Scientist: What surface of the target does this nanobody cover?

Colleague: A patch of strands, loops and helices on a Frankiaceae allophanate hydrolase C-terminal domain-containing protein, mixing nonpolar and charged side chains. The complexes are modeled and the binding outcomes are predicted from them, so neither is measured.

Scientist: I'll number each chain sequentially, without an antibody scheme.

Target: MTDPPRPARPSPAASPEPAVPLLVVGAHMAGFPAHGRISRHGAVPLGRVRTAPGYRLHDLGGDPARPGLVRDPAVTTSATGELWRLPRPAIAELLLETVPPLGFGWVDLADGRRVLGYLCEAAATAGRPLVPDGDWRRRLP

Starting binder: EVQLVESGGGLVQTGDSLRLSCAASGSTSGITLWAWFRQAPGKQRELVARVDVFDGTDYADFAKVRFTISRDTAKQTVYLQMSSLRPEDTAVYYCAVASGDKWYWGQGTQVTVSS

The two are predicted to dock like this:
């Protein structure tokens, strides 16, 4: 966050803080148990999106179950997720709450954008089944 | 806290159409999913249709052709348009919504389809 620019006319109201698009592909999506972790920061829905080819989505199990997204240039698959806008301080809080094997990283979208998202350590996916169609939403009630 | 009130149920004949409505009130700005479920006597409750805040829809196989879910954001209302009704569609229909990490449920509205 920076000071507002010096105007040539009467000062405008302070600019809003920069918004950060965040890709979620699992438990943070609408209707899932961890969605409250982003909604408490006033997350604004931007759209349903797909990653570019070159991503695998695996069922990591657990209670509640959660998936892991891995970049893998050797595959042609992609994953479906949701894009939510959050303020920068919320991104810091979410990062600090995130535990292995998940972390944050840059994800390429099918439409050419690159956004921050939850990624999974590739080693954690060994022996874990692929999520059908790369779309975790089949787990909704 | 979200409160849901279903309406539009009733007794109809095979082949008829019926539109169900579900009005949401309370803390509605956080709702991200709207759904209709149904439960026939002696059966498990099952998804009929849902729509999310991105306007993506999902339908159960039995509903894909005959039913349409929609929402009116200004009225905080979700609809289920049912056509070509059959006796097997007889059930209590429940509205449900997700907000944050919780799901909220209505009390249900009875739909009865006679031969």
């Amino acid at each position: 966050m920076t000071d507002p620019p010096r105007p040539a006319r009467p000062s405008p109201a302070a600019s809003p803080e920069p918004a950060v698009p965040l890709l979620v592909v699992g438990a943070h999506m609408a209707g899932f148990p961890a969605h409250g972790r982003i909604s408490r920061h006033g997350a604004v829905p931007l759209g349903r999106v797909r990653t570019a080819p070159g991503y695998r989505l695996h069922d990591l199990g657990g209670d509640p179950a959660r998936p892991g997204l891995v970049r893998d240039p050797a595959v042609t698959t992609s994953a479906t997720g949701e894009l939510w806008r959050l303020p920068r301080p919320a991104i810091a809080e979410l990062l600090l709450e995130t535990v292995p094997p998940l972390g944050f990283g840059w994800v390429d979208l099918a439409d050419g954008r690159r956004v921050l998202g939850y990624l999974c350590e590739a080693a954690a996916t060994a022996g874990r089944p692929l999520v059908p169609d790369g779309d975790w939403r089949r787990r909704l009630p | 806290e979200v409160q849901l009130v279903e309406s539009g149920g009733g007794l109809v004949q095979t082949g008829d159409s019926l539109r169900l409505s579900c009005a949401a009130s309370g803390s509605t700005s956080g709702i991200t999913l709207w759904a209709w479920f149904r439960q026939a006597p002696g059966k498990q409750r099952e998804l009929v249709a849902r729509v999310d805040v991105f306007d993506g829809t999902d339908y159960a196989d039995f509903a894909k052709v005959r039913f349409t879910i929609s929402r009116d954001t200004a009225k905080q209302t979700v609809y289920l348009q049912m056509s070509s009704l059959r006796p097997e569609d007889t059930a209590v229909y429940y509205c449900a919504v997700a907000s944050g990490d919780k799901w909220y449920w209505g009390q249900g509205t009875q739909v009865t389809v006679s031969s």

The first trial changes the binder by Gly30Leu in CDR1 and Gly56Asp in CDR2. Does that raise binding?

Colleague: It does, by prediction, and this becomes the working design. Gly56 only grazes target Arg48, whereas the negatively charged Asp56 forms salt bridges with target Arg48 and Arg137. Position 30 makes no lasting contact either way, though this trial alone can't separate the changes.

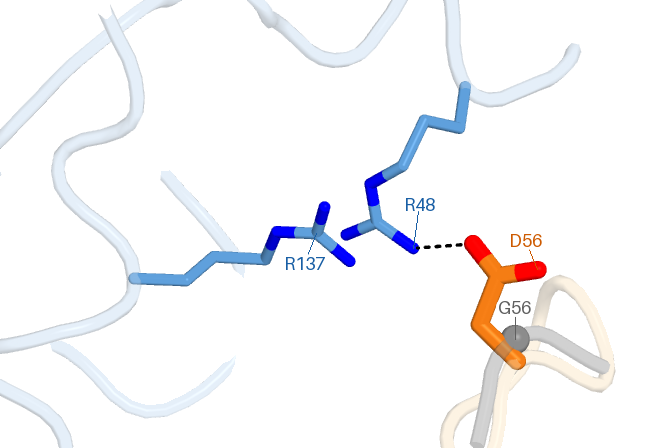
Gly56Asp beside target Arg48 and Arg137, with the old residue gray, the new one orange and target residues blue. These views use one predicted model apiece and draw its polar contacts as dashes; the discussion ignores those that don't recur across predictions.

Scientist: What's the verdict on Asp52Asn with Phe54Leu, both in CDR2?

Colleague: Unfavorable: far weaker predicted binding. Binder Asp52 pairs with target Arg48, while Phe54 lies against target Pro45, Gly47, Arg48, Glu82 and Trp84. The variant can't be placed reliably, and either the lost charge or the lost ring could be responsible.

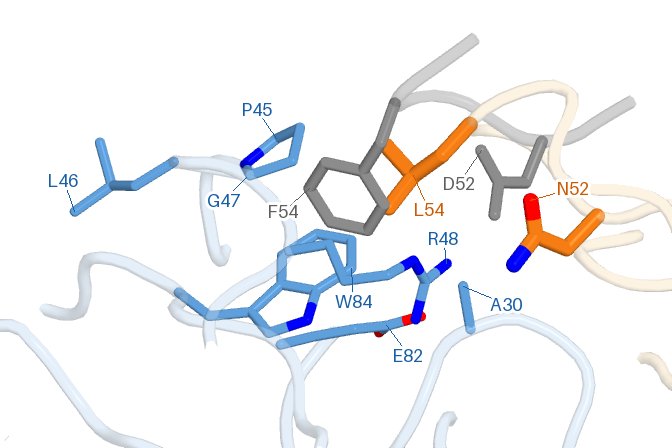
Asp52Asn and Phe54Leu near target Pro45, Gly47, Arg48, Glu82 and Trp84.

Scientist: Would Gly100Leu with Trp103Phe, in CDR3, bind more weakly than the working design, or more strongly?

Colleague: Far more weakly, the predictions say. Binder Gly100 skims target Phe32, His35, Gly36 and Ser39. Trp103 hydrogen-bonds to the target's Gly31 backbone and rests against Gly31 and Pro141. No dependable complex emerges, perhaps through crowding by leucine or loss of tryptophan's contacts.

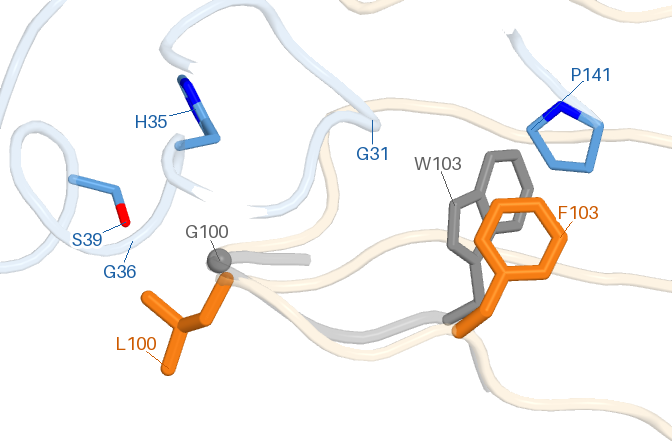
Gly100Leu and Trp103Phe with target Gly31, His35, Gly36, Ser39 and Pro141.

Scientist: Tell me whether Leu33Tyr in CDR1 raises binding.

Colleague: It doesn't; predicted binding is about flat, so leucine stays. Tyrosine keeps leucine's contacts with target Ala30 and Leu140 and adds Gly31. There seems to be room for a ring, but little reward.

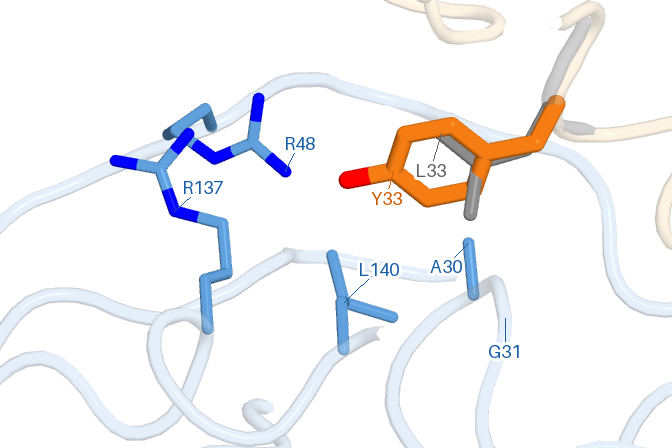
Leu33Tyr near target Ala30, Gly31 and Leu140.

Scientist: What's the verdict on Thr32Ser in CDR1 with Trp103Gln?

Colleague: Unfavorable: much weaker computed binding. Serine still meets target Ala30, as threonine does, but glutamine holds none of tryptophan's contacts, and the binder's framework Phe37 loses target Pro141. New packing of binder Leu33 against target Gly31, and binder Asp56 against target Arg48, apparently can't compensate.

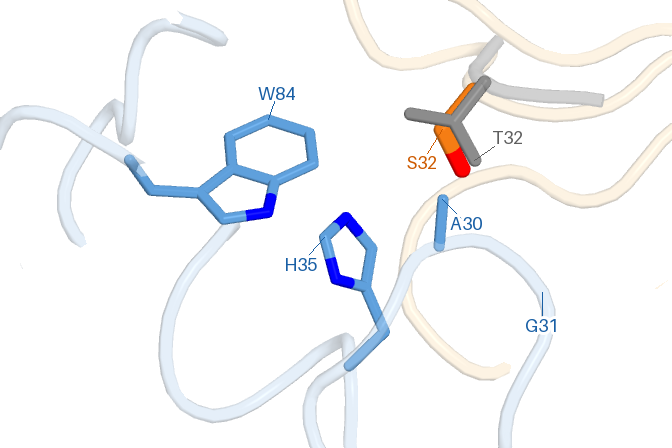
Thr32Ser among target Ala30, Gly31, His35 and Trp84.

Scientist: Weaker or stronger with Asp101Leu and Trp103His, both in CDR3?

Colleague: Much weaker is the expectation. Binder Asp101 only brushes target Phe32, Pro33 and Gly36, while histidine offers less surface than tryptophan for target Gly31 and Pro141. Without a trustworthy placement, I can't assign the loss to either.

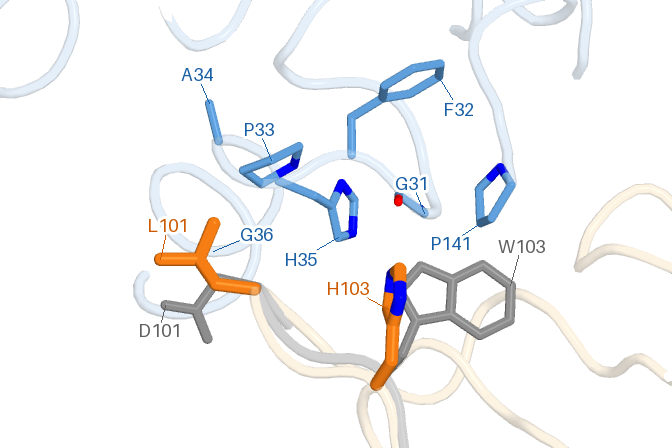
Asp101Leu and Trp103His laid onto the earlier design's pose, near target Gly31, Phe32, Pro33, Gly36 and Pro141.

Scientist: Does Trp103Phe alone raise binding?

Colleague: It doesn't; it lowers predicted binding sharply. Phenylalanine lacks tryptophan's ring NH, and both the hydrogen bond and the packing disappear. Binder Phe37 also loses target Pro141, and binder Arg50 loses target Leu140, suggesting that tryptophan helps seat its neighbors.

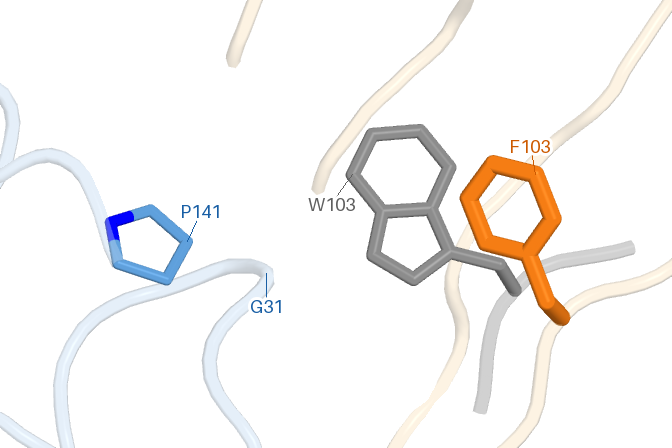
Trp103Phe beside target Gly31 and Pro141.

Scientist: How do you judge Leu33Tyr with Asp56Asn?

Colleague: Unfavorably: weaker modeled binding. Tyrosine again adds target Gly31. Neutral asparagine touches target Arg48 but gives up both salt bridges, while binder Phe54 gains target Leu46. Since Leu33Tyr alone is flat, the missing charge is the likelier cause.

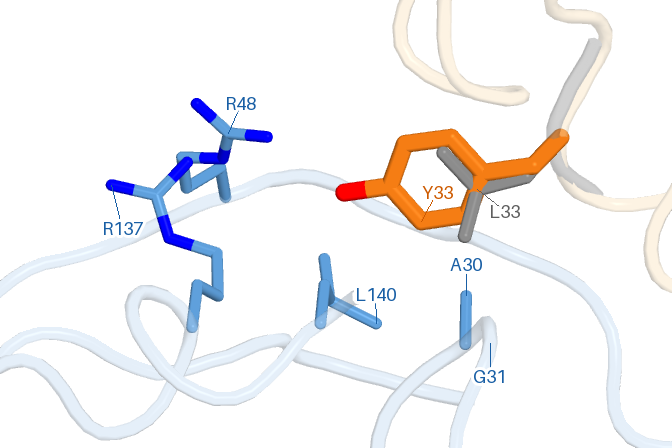
Leu33Tyr with target Ala30, Gly31, Arg48, Arg137 and Leu140.

Scientist: Would Thr32Tyr bind more weakly or more strongly?

Colleague: Far more weakly, by prediction. Threonine sits against target Ala30, and the tyrosine variant finds no convincing fit. Its ring may be too bulky there.

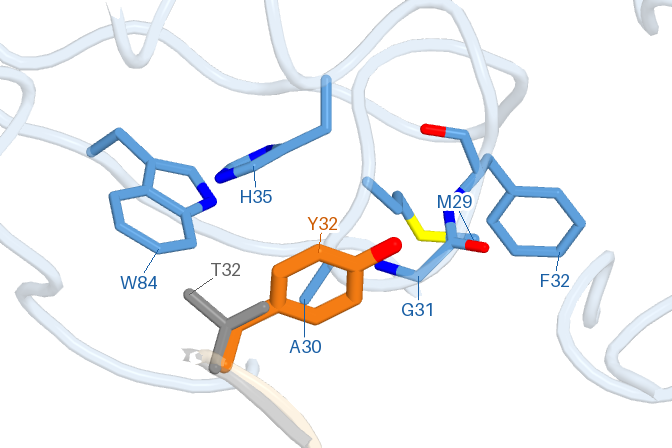
Thr32Tyr laid onto the earlier design's pose, near target Ala30, Gly31, His35 and Trp84.

Scientist: Does Thr32Ile raise binding?

Colleague: It doesn't; computed binding drops steeply, and the binder's placement is uncertain. Isoleucine replaces threonine's hydroxyl with an ethyl group, so even modest bulk, or lost polarity, may be costly beside target Ala30.

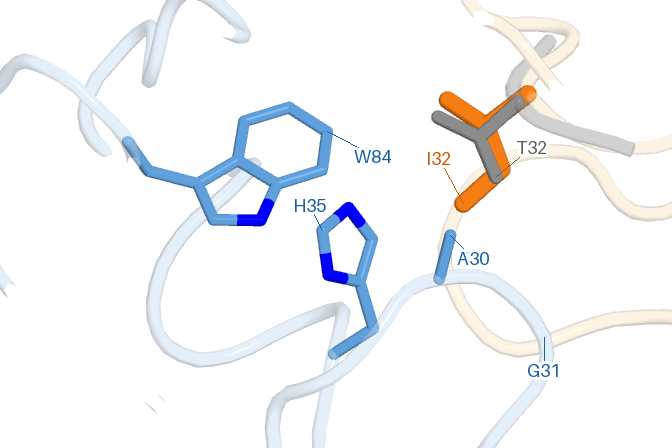
Thr32Ile near target Ala30, Gly31, His35 and Trp84.

Scientist: What's the verdict on Asp56Asn alone?

Colleague: Unfavorable: weaker predicted binding. The salt bridges to target Arg48 and Arg137 give way to simple contact with Arg48. Binder Asp58 picks up Arg137 and Phe54 gains target Leu46, without restoring the loss. Asparagine has nearly aspartate's shape, so charge probably matters here.

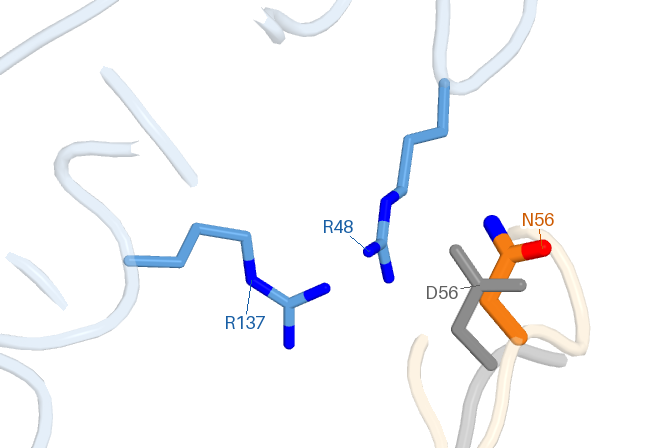
Asp56Asn beside target Arg48 and Arg137.

Scientist: Weaker or stronger with Leu33Ile?

Colleague: Stronger, the predictions suggest, and it joins the working design. Both side chains touch target Ala30 and Leu140, so the contacts don't explain the gain. Branching nearer the backbone might suit this nonpolar spot.

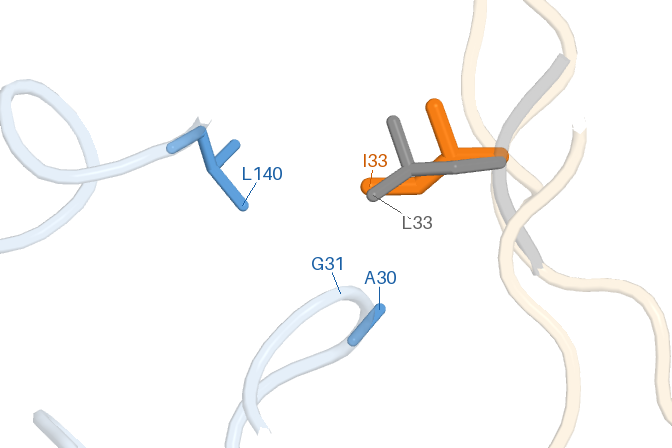
Leu33Ile with target Ala30, Gly31 and Leu140.

Scientist: With Ile33 in place, does Thr32Ile raise binding?

Colleague: It doesn't; predicted binding again falls a long way. Ile32 keeps target Ala30 and also reaches His35, but an added contact needn't be favorable. Crowding or the missing hydroxyl remains plausible.

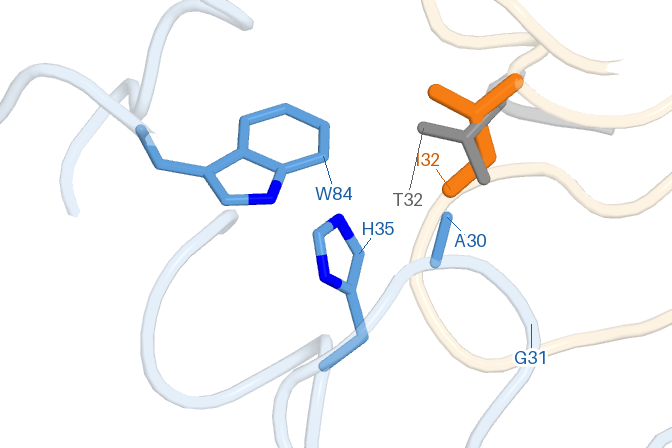
Thr32Ile among target Ala30, Gly31, His35 and Trp84.

Scientist: And the verdict on Phe54Leu with Trp103Tyr?

Colleague: Unfavorable: far weaker expected binding, with no reliable arrangement of the complex. Leucine removes the flat ring covering the target's strands, and tyrosine may not reproduce tryptophan's hold on target Gly31 and Pro141. Their effects can't be separated.

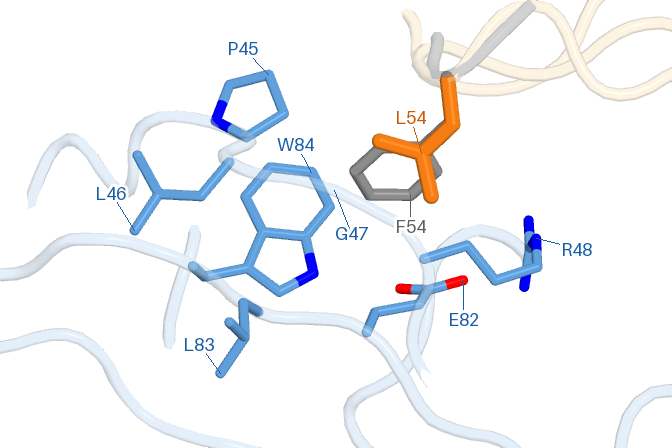
Phe54Leu laid onto the earlier design's pose, near target Pro45, Gly47, Arg48, Glu82 and Trp84.

Scientist: Would Thr32Ser with Gly100His bind more weakly or more strongly?

Colleague: Probably neither; the predictions are roughly equal, so the working design stands. Serine loosens threonine's contact with target Ala30, only grazing it, Gly31, His35 and Trp84. Where glycine merely skims the target, histidine hydrogen-bonds to Ser39 and leans on Ser39 and Arg40. Binder Asp56 also regains a salt bridge to target Arg137 that the working design now lacks. Gains and losses may cancel.

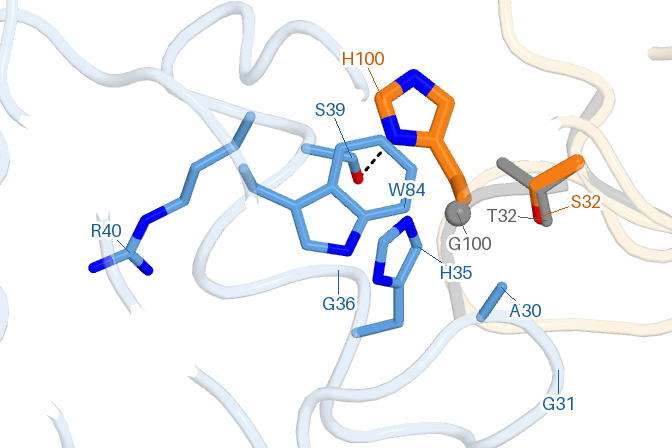
Thr32Ser and Gly100His near target Ala30, His35, Ser39, Arg40 and Trp84.

Scientist: Which design comes out best overall?

Colleague: The one carrying Gly30Leu, Leu33Ile and Gly56Asp. It is predicted to bind far better than the start, with a confidently modeled interface.

Final binder: EVQLVESGGGLVQTGDSLRLSCAASGSTSLITIWAWFRQAPGKQRELVARVDVFDDTDYADFAKVRFTISRDTAKQTVYLQMSSLRPEDTAVYYCAVASGDKWYWGQGTQVTVSS

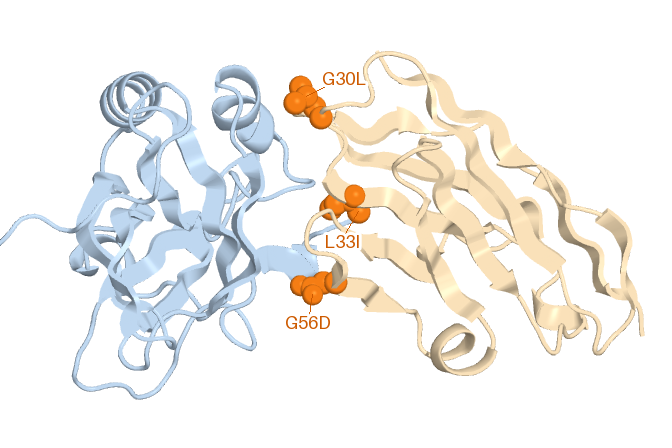
The final complex, with the target pale blue, the binder pale orange and the side chains from Gly30Leu, Leu33Ile and Gly56Asp as orange spheres.

Scientist: So what does this target want from a binder?

Colleague: The predictions favor tryptophan at binder position 103, bonding to target Gly31 and covering Pro141, and a negative charge at 56 facing target Arg48. In CDR1 they favor small, polar threonine at 32 and nonpolar isoleucine at 33, both against target Ala30, with Ile33 also reaching Leu140. They also favor keeping acidic Asp52 beside target Arg48 and aromatic Phe54 across the target's strands, though neither is changed alone. Binder Phe37, Arg50, Val53 and Asp101 add packing whose individual worth is untested.

They argue against replacing Trp103, even with another aromatic residue, against neutralizing Asp56, and against larger side chains at 32. Extra contact, as with tyrosine at 33, doesn't by itself bring stronger predicted binding.